How can a small protein cover a greasy patch while also satisfying the polar and charged groups around it? That is the problem posed by this site on an ABM domain-containing protein from Paenibacillaceae, where helices, strands and loops bring aromatic and aliphatic side chains close to amides, acids and lysine.

Target sequence: MFVIHANITIKPDRVEEFLVEAEGLVSASQAEAGCIRYTLMRDLHQPNFFTMVEEWKDEQAVQEHNQSAHFQKFVKDMKEFAGAPLDAKLFNATEVPRG

Starting minibinder, 94 residues: NDGNMTMDEHARRILRLAETNDPAAYPQMLRYLDFIKRKFQRFGDRNGAGVEQRMMELVESGLSPLDRMEFQVLMRLLLWLIPDPEREAELDRQ

Here is the predicted structure of the unmutated complex.
Amino acid sequence: MFVIHANITIKPDRVEEFLVEAEGLVSASQAEAGCIRYTLMRDLHQPNFFTMVEEWKDEQAVQEHNQSAHFQKFVKDMKEFAGAPLDAKLFNATEVPRG
Amino acid sequence: NDGNMTMDEHARRILRLAETNDPAAYPQMLRYLDFIKRKFQRFGDRNGAGVEQRMMELVESGLSPLDRMEFQVLMRLLLWLIPDPEREAELDRQ
């Protein structure tokens, strides 16, 4: 399983526009067959700082997401809204059962 | 296919070639990556050139399964950094 944390900083005056566009991205990404999780999280104390928490079944799922129309549109929109470069971290992980 | 393609068009072709997971595509991927790197260098974008250099290193080392995942994350960053075609044309005229 692949886990991606994409840290997103938005220009403070563009946050509401970003949230409108992000709804479509999240909905379309969650509909992808290889998507285990795609959740936009907002920092409690920094209202313009977000993390997309992503979980993907395999490498092919990540490749298909990167080529998707909804992701490519989001990247184009983010060039307008972003206040800092994308910061993404990738983890190859196995969930530890808790019981 | 070459010469007048935008950086964005080069990046999209890299995406399609990477999807094949076929080492026979690596020489062409390297040519497209090198083109984009040289454009970033010409425009003075050291961050963009650095991303391209790392991606080329991953392809040259054979794109192990872990390398392919790093490559896909770097591909996201590359798409973010590439100027759109109109902006690229402006930079070329400078």

Every verdict on binding here, like every structure, comes from prediction rather than measurement. Each variant is made from the working design, the best so far, and compared with it.

## Positions 21 and 76

Problem: What does N21L+R76A do, changing a binder loop and helix 4 together?

Solution: The pair is disfavored by the calculation. Neither the start nor this variant can be placed reliably on the target, so contacts offer no explanation. The start remains the working design.

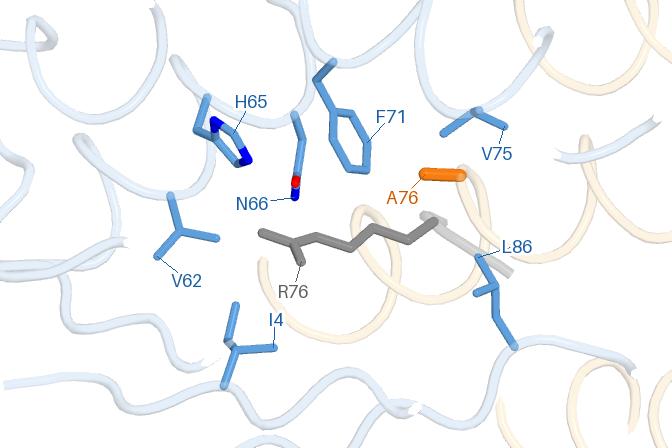
R76A is shown near target I4, N66 and F71, with the old side chain gray, the new one orange and target residues blue. In every panel, a dashed line is a polar contact in that particular model; the description keeps to bonds found in a majority of the models.

## Position 69

Problem: How does M69H fare in binder helix 4?

Solution: Computed binding goes down, and M69 stays. Histidine is more polar and less flexible than methionine, but without a dependable model of the complex, the cause remains open.

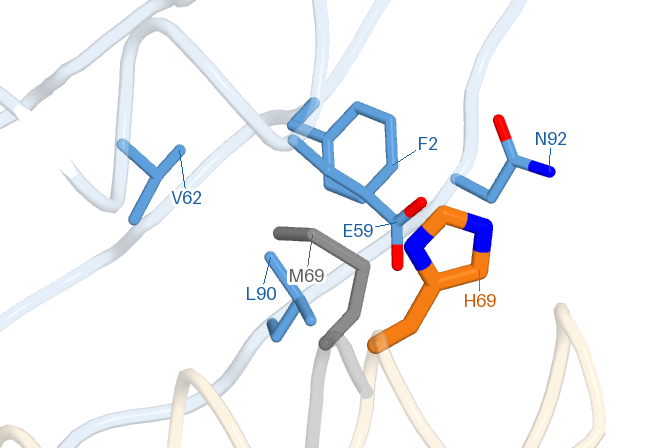
M69H is shown with target F2, E59, V62 and L90.

## Position 77

Problem: What follows from L77P in the same helix?

Solution: The variant is predicted to bind more weakly and is set aside. Its placement is uncertain too. Proline lacks the backbone NH that a helix uses for hydrogen bonding, so a distorted helix is one possible cause.

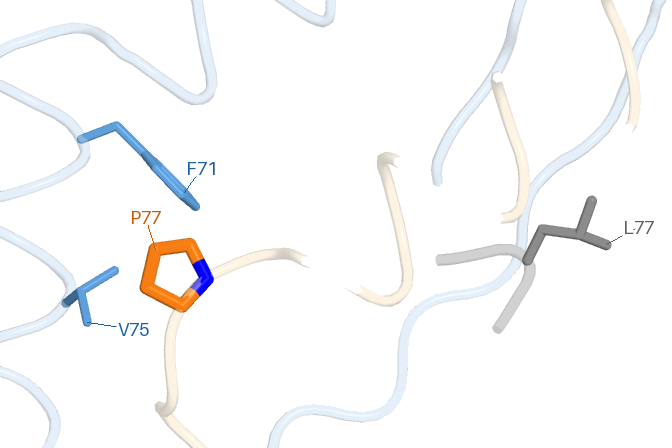
L77P appears near target F71 and V75, with the old binder laid onto the new pose.

## Positions 72 and 79

Problem: How does binder helix 4 respond to Q72T+L79I?

Solution: These mutations are predicted to diminish binding, and neither is kept. Both introduce beta-branched side chains, which tend to suit helices less well, though there are no trustworthy contacts to interpret.

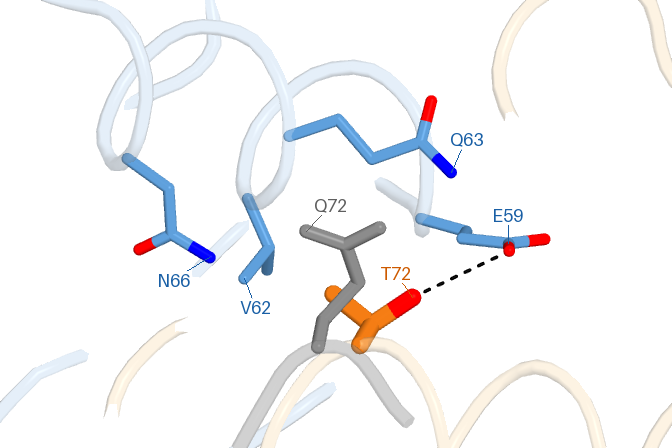
Q72T is shown with target E59, V62, Q63 and N66.

## Positions 70 and 80

Problem: What is the effect of E70M+W80F, also in helix 4?

Solution: The calculation disfavors it, so the start stands. The binder gives up a charge and shrinks an aromatic side chain, but its position on the target is too uncertain to say which matters.

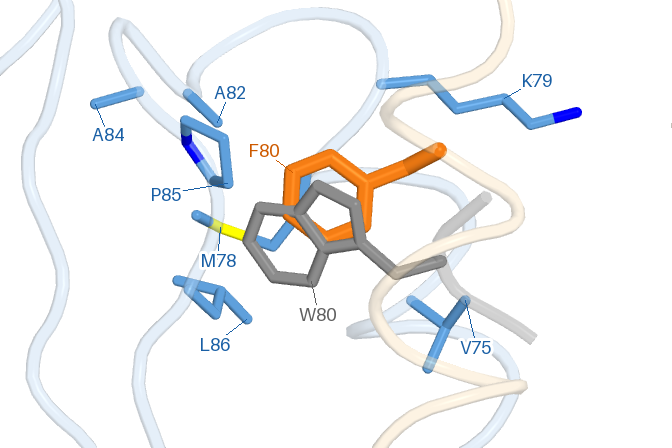
W80F is shown with target M78, K79, A82 and L86.

## Position 76

Problem: What happens with R76M in binder helix 4?

Solution: Computed binding goes up, and this variant becomes the working design. The complex is now modelled with confidence, with binder M76 resting against target F71. A long, uncharged side chain probably suits this hydrophobic spot better than arginine. The earlier alanine may have been too short, although it came with a second mutation.

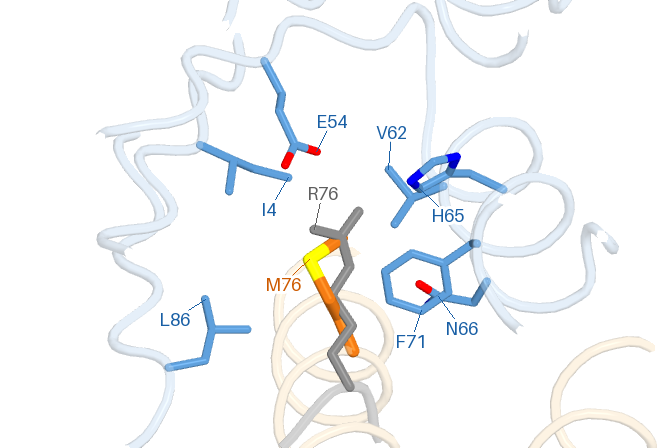
R76M is shown with target I4, N66, F71 and L86.

## Positions 66 and 72

Problem: Where does L66F+Q72E, in binder helix 4, leave the design?

Solution: It is predicted to bind much more weakly, and both mutations are dropped. In the working design, L66 contacts target F2, while binder Q72 lies against target V62 and Q63 and hydrogen-bonds to N66. The variant has no reliable placement. Extra bulk or a new acid near target E59 could be responsible.

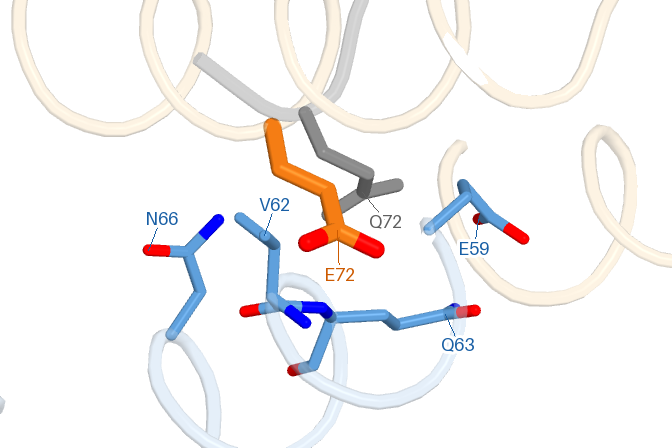
Q72E appears near target E59, Q63 and N66, with the variant laid onto the earlier design's pose.

## Position 77 again

Problem: How does L77E fare in binder helix 4?

Solution: It is favored by the calculation and carried forward. Glutamate keeps leucine's contacts with target L86 and A88 and adds a hydrogen bond to the A88 backbone. Elsewhere, binder R68 gains a salt bridge to target E59, binder V73 meets target A88, and binder M76 reaches target I4. These gains apparently outweigh the nearby negative charge of target D87 and a lost backbone hydrogen bond between binder L15 and target Q63.

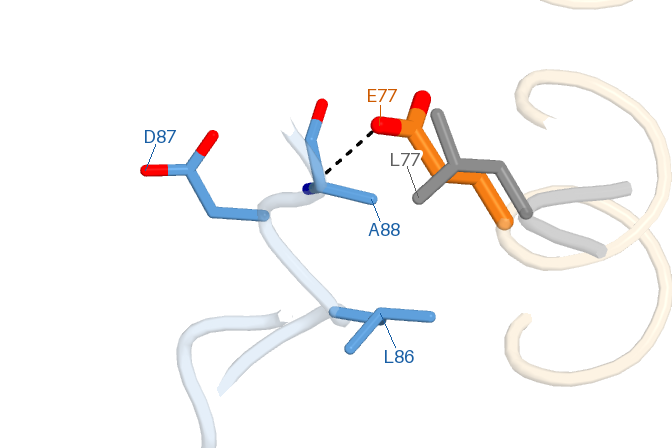
L77E is shown with target L86, D87 and A88.

## Position 21

Problem: What does the binder loop mutation N21R do?

Solution: Computed binding goes down sharply, so N21 stays. The asparagine only grazes target E59 and Q63, yet with arginine the complex becomes uncertain. Such faint contacts do not explain so large a fall.

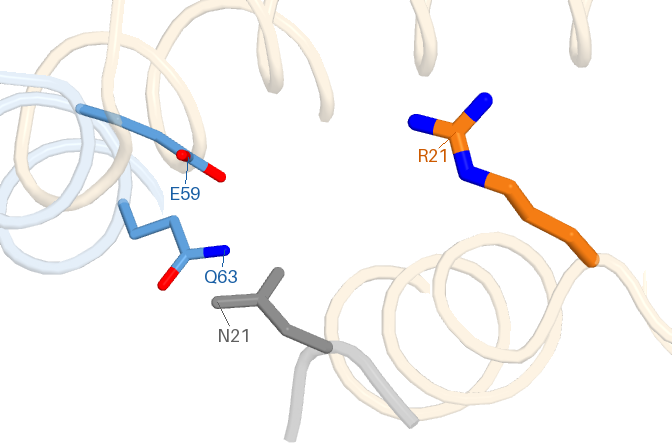
N21R appears near target E59 and Q63, with the variant laid onto the earlier design's pose.

## Positions 68 and 69

Problem: What comes of R68N+M69F, at neighboring positions in binder helix 4?

Solution: The pair is strongly disfavored by the calculation and is not kept. Before the change, binder R68 forms a salt bridge with target E59, and binder M69 nestles among target F2, E59, V62 and L90. Afterward, no dependable arrangement remains. Losing the charge, fitting in a rigid ring, or both may be costly.

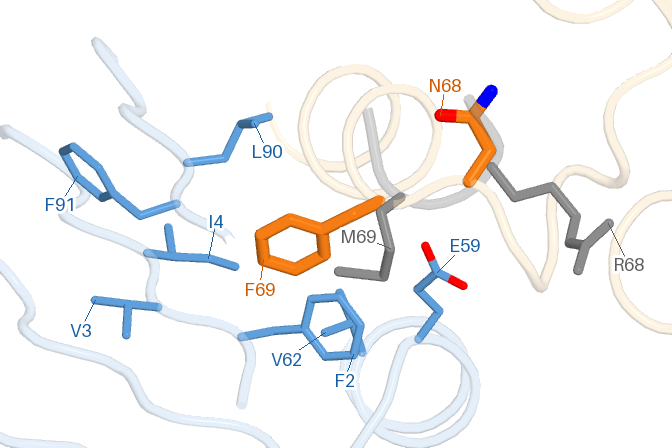
R68N+M69F is shown with target F2, E59, V62 and L90.

## Position 12

Problem: How does R12Q in binder helix 1 compare?

Solution: It is predicted to diminish binding greatly, and R12 is retained. The arginine merely brushes target Q72, but the glutamine variant cannot be positioned with confidence. The contacts leave this result unexplained.

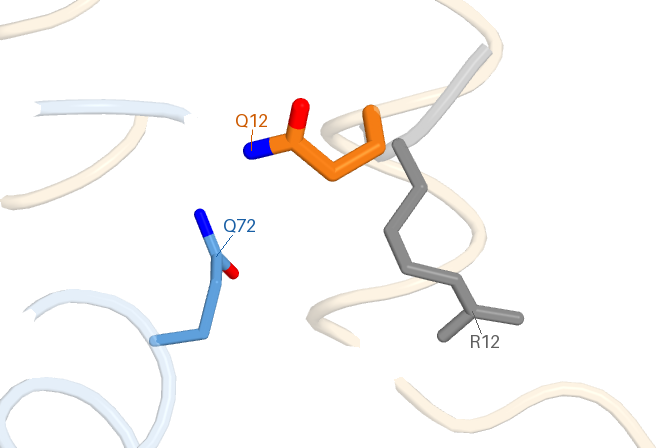
R12Q is shown with target Q72.

## Positions 68 and 72

Problem: What if R68M+Q72R moves the positive charge one turn along binder helix 4?

Solution: The variant is predicted to bind far more weakly and is discarded. Binder M68 still touches target E59 but cannot form the salt bridge. Binder R72 hydrogen-bonds to target Q63 and the E59 backbone and keeps the backbone bond to target N66, but glutamine's side-chain bond to N66 is gone. The new contacts seem a poor exchange, though neither mutation is tested alone.

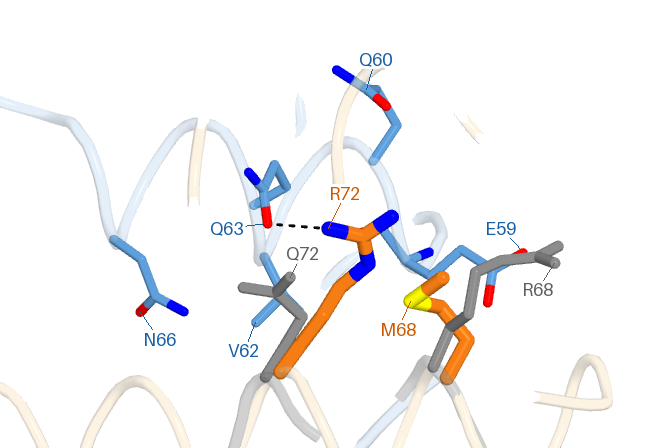
R68M+Q72R is shown with target E59, V62, Q63 and N66.

## Positions 19 and 21

Problem: What does E19A+N21R do in binder helix 1 and the adjoining loop?

Solution: Computed binding goes up sharply, and both mutations join the working design. Binder E19 only skims target Q63 and Q67, whereas A19 settles against Q63. Binder R21 forms a salt bridge with target E59, while binder V73 loses touch with target A88.

N21R alone is strongly disfavored in the same background, so E19A makes the difference when arginine is present. Perhaps binder E19 otherwise diverts the arginine or resists approaching the acidic target patch. E19A alone is untested.

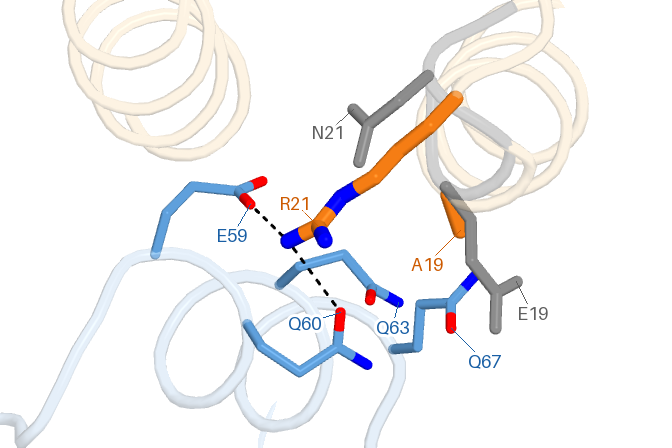
E19A+N21R is shown with target E59, Q60, Q63 and Q67.

## Position 84

Problem: What is the effect of D84F, in the binder loop after helix 4?

Solution: Computed binding is about the same, so D84 stays. Aspartate hardly reaches target K79, while phenylalanine lies against target K76 and K79, and binder V73 regains target A88. The added packing may simply offset the loss of an acid near lysines.

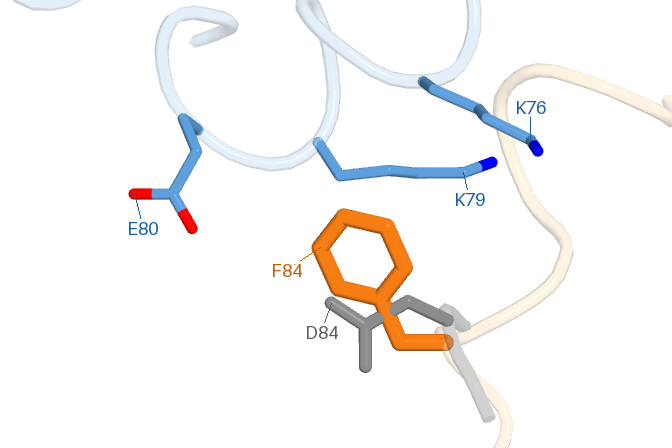
D84F is shown with target K76, K79 and E80.

## Position 15

Problem: How does binder helix 1 respond to L15Y?

Solution: The calculation strongly disfavors it, and leucine remains. Tyrosine preserves leucine's contacts with target N66 and Q67 and adds a hydrogen bond to N66. Binder V73 regains target A88, but binder M69 loses target I4. The larger ring may shift how helix 4 sits, at a cost the new hydrogen bond does not repay.

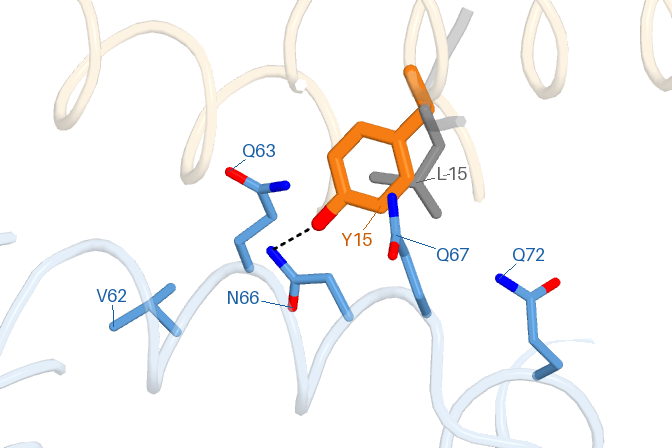
L15Y is shown with target Q63, N66 and Q67.

## Position 18

Problem: What follows from A18L, also in helix 1?

Solution: It is predicted to boost binding and is adopted. Alanine makes no consistent target contact, and leucine only just reaches target Q63. The benefit may be indirect: binder Q72 gains a hydrogen bond to target E59 and contact with V62, while binder V73 returns to target A88.

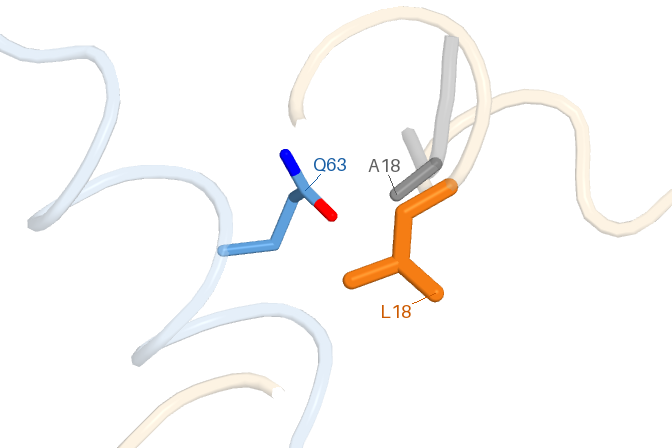
A18L is shown with target Q63.

## Positions 12 and 52

Problem: How does R12Q+E52A fare, in binder helices 1 and 3?

Solution: This variant is predicted to bind more tightly and becomes the working design. By now binder R12 both leans on and hydrogen-bonds to target Q72, and Q12 keeps only the hydrogen bond. Binder position 52 has no lasting target contact before or after, so the contacts do not explain the gain. Unlike R12Q alone, the pair preserves net charge, which might matter. However, the background has also changed, so E52A cannot take sole credit.

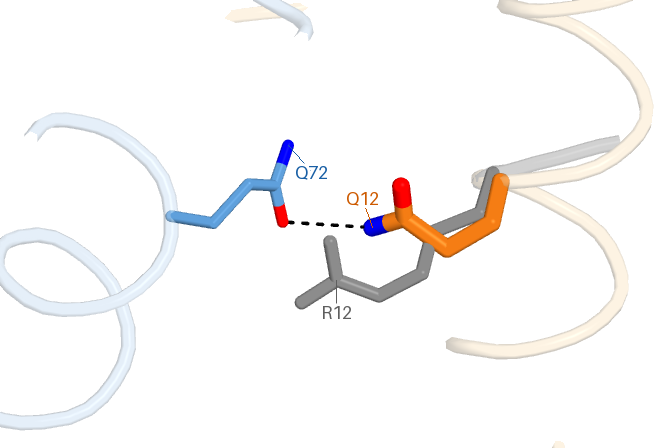
R12Q is shown beside target Q72.

## What this target wants

The best design overall carries R12Q+A18L+E19A+N21R+E52A+R76M+L77E. It has a confidently modelled interface and is predicted to bind far more tightly than the start.

Final sequence: NDGNMTMDEHAQRILRLLATRDPAAYPQMLRYLDFIKRKFQRFGDRNGAGVAQRMMELVESGLSPLDRMEFQVLMMELLWLIPDPEREAELDRQ

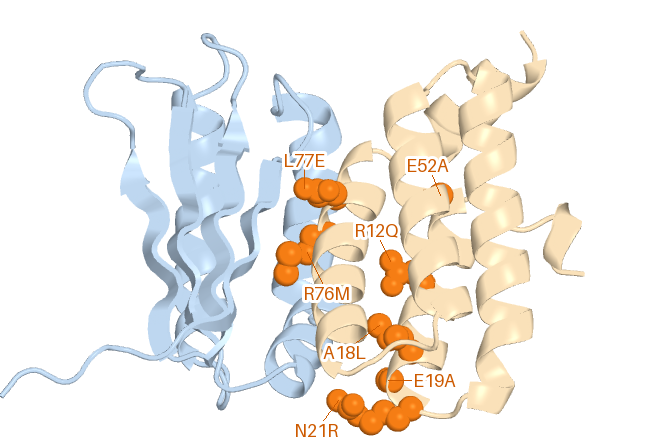
The whole final complex is shown with the target pale blue, the binder pale orange and side chains that differ from the start as orange spheres.

The predictions favor a hydrophobic face on binder helix 4. Its M69 covers target F2, V62 and L90, and its V73 meets target I4, A88 and L90. Farther along, its M76 sits against target I4 and F71, and its large W80 spans target I8, F74, M78, A82 and L86.

Around that face, they favor well-placed polar partners. Binder R21 and R68 pair with target E59, with a small, neutral alanine at binder position 19 accompanying R21. The amide of binder Q72 hydrogen-bonds to target E59, Q63 and N66, and binder E77 bonds to the backbone of target A88. From helix 1, binder L15 rests on target N66 and Q67, and binder Q12 bonds to target Q72.

On the binder, the calculations argue against proline at 77, tyrosine at 15, histidine at 69, arginine at 76, and arginine at 21 while E19 remains. Every variant replacing binder R68, Q72 or W80 is also disfavored, though each carries a second mutation. Extra contacts alone do not guarantee tighter predicted binding, and a mutation is best judged together with the residues around it.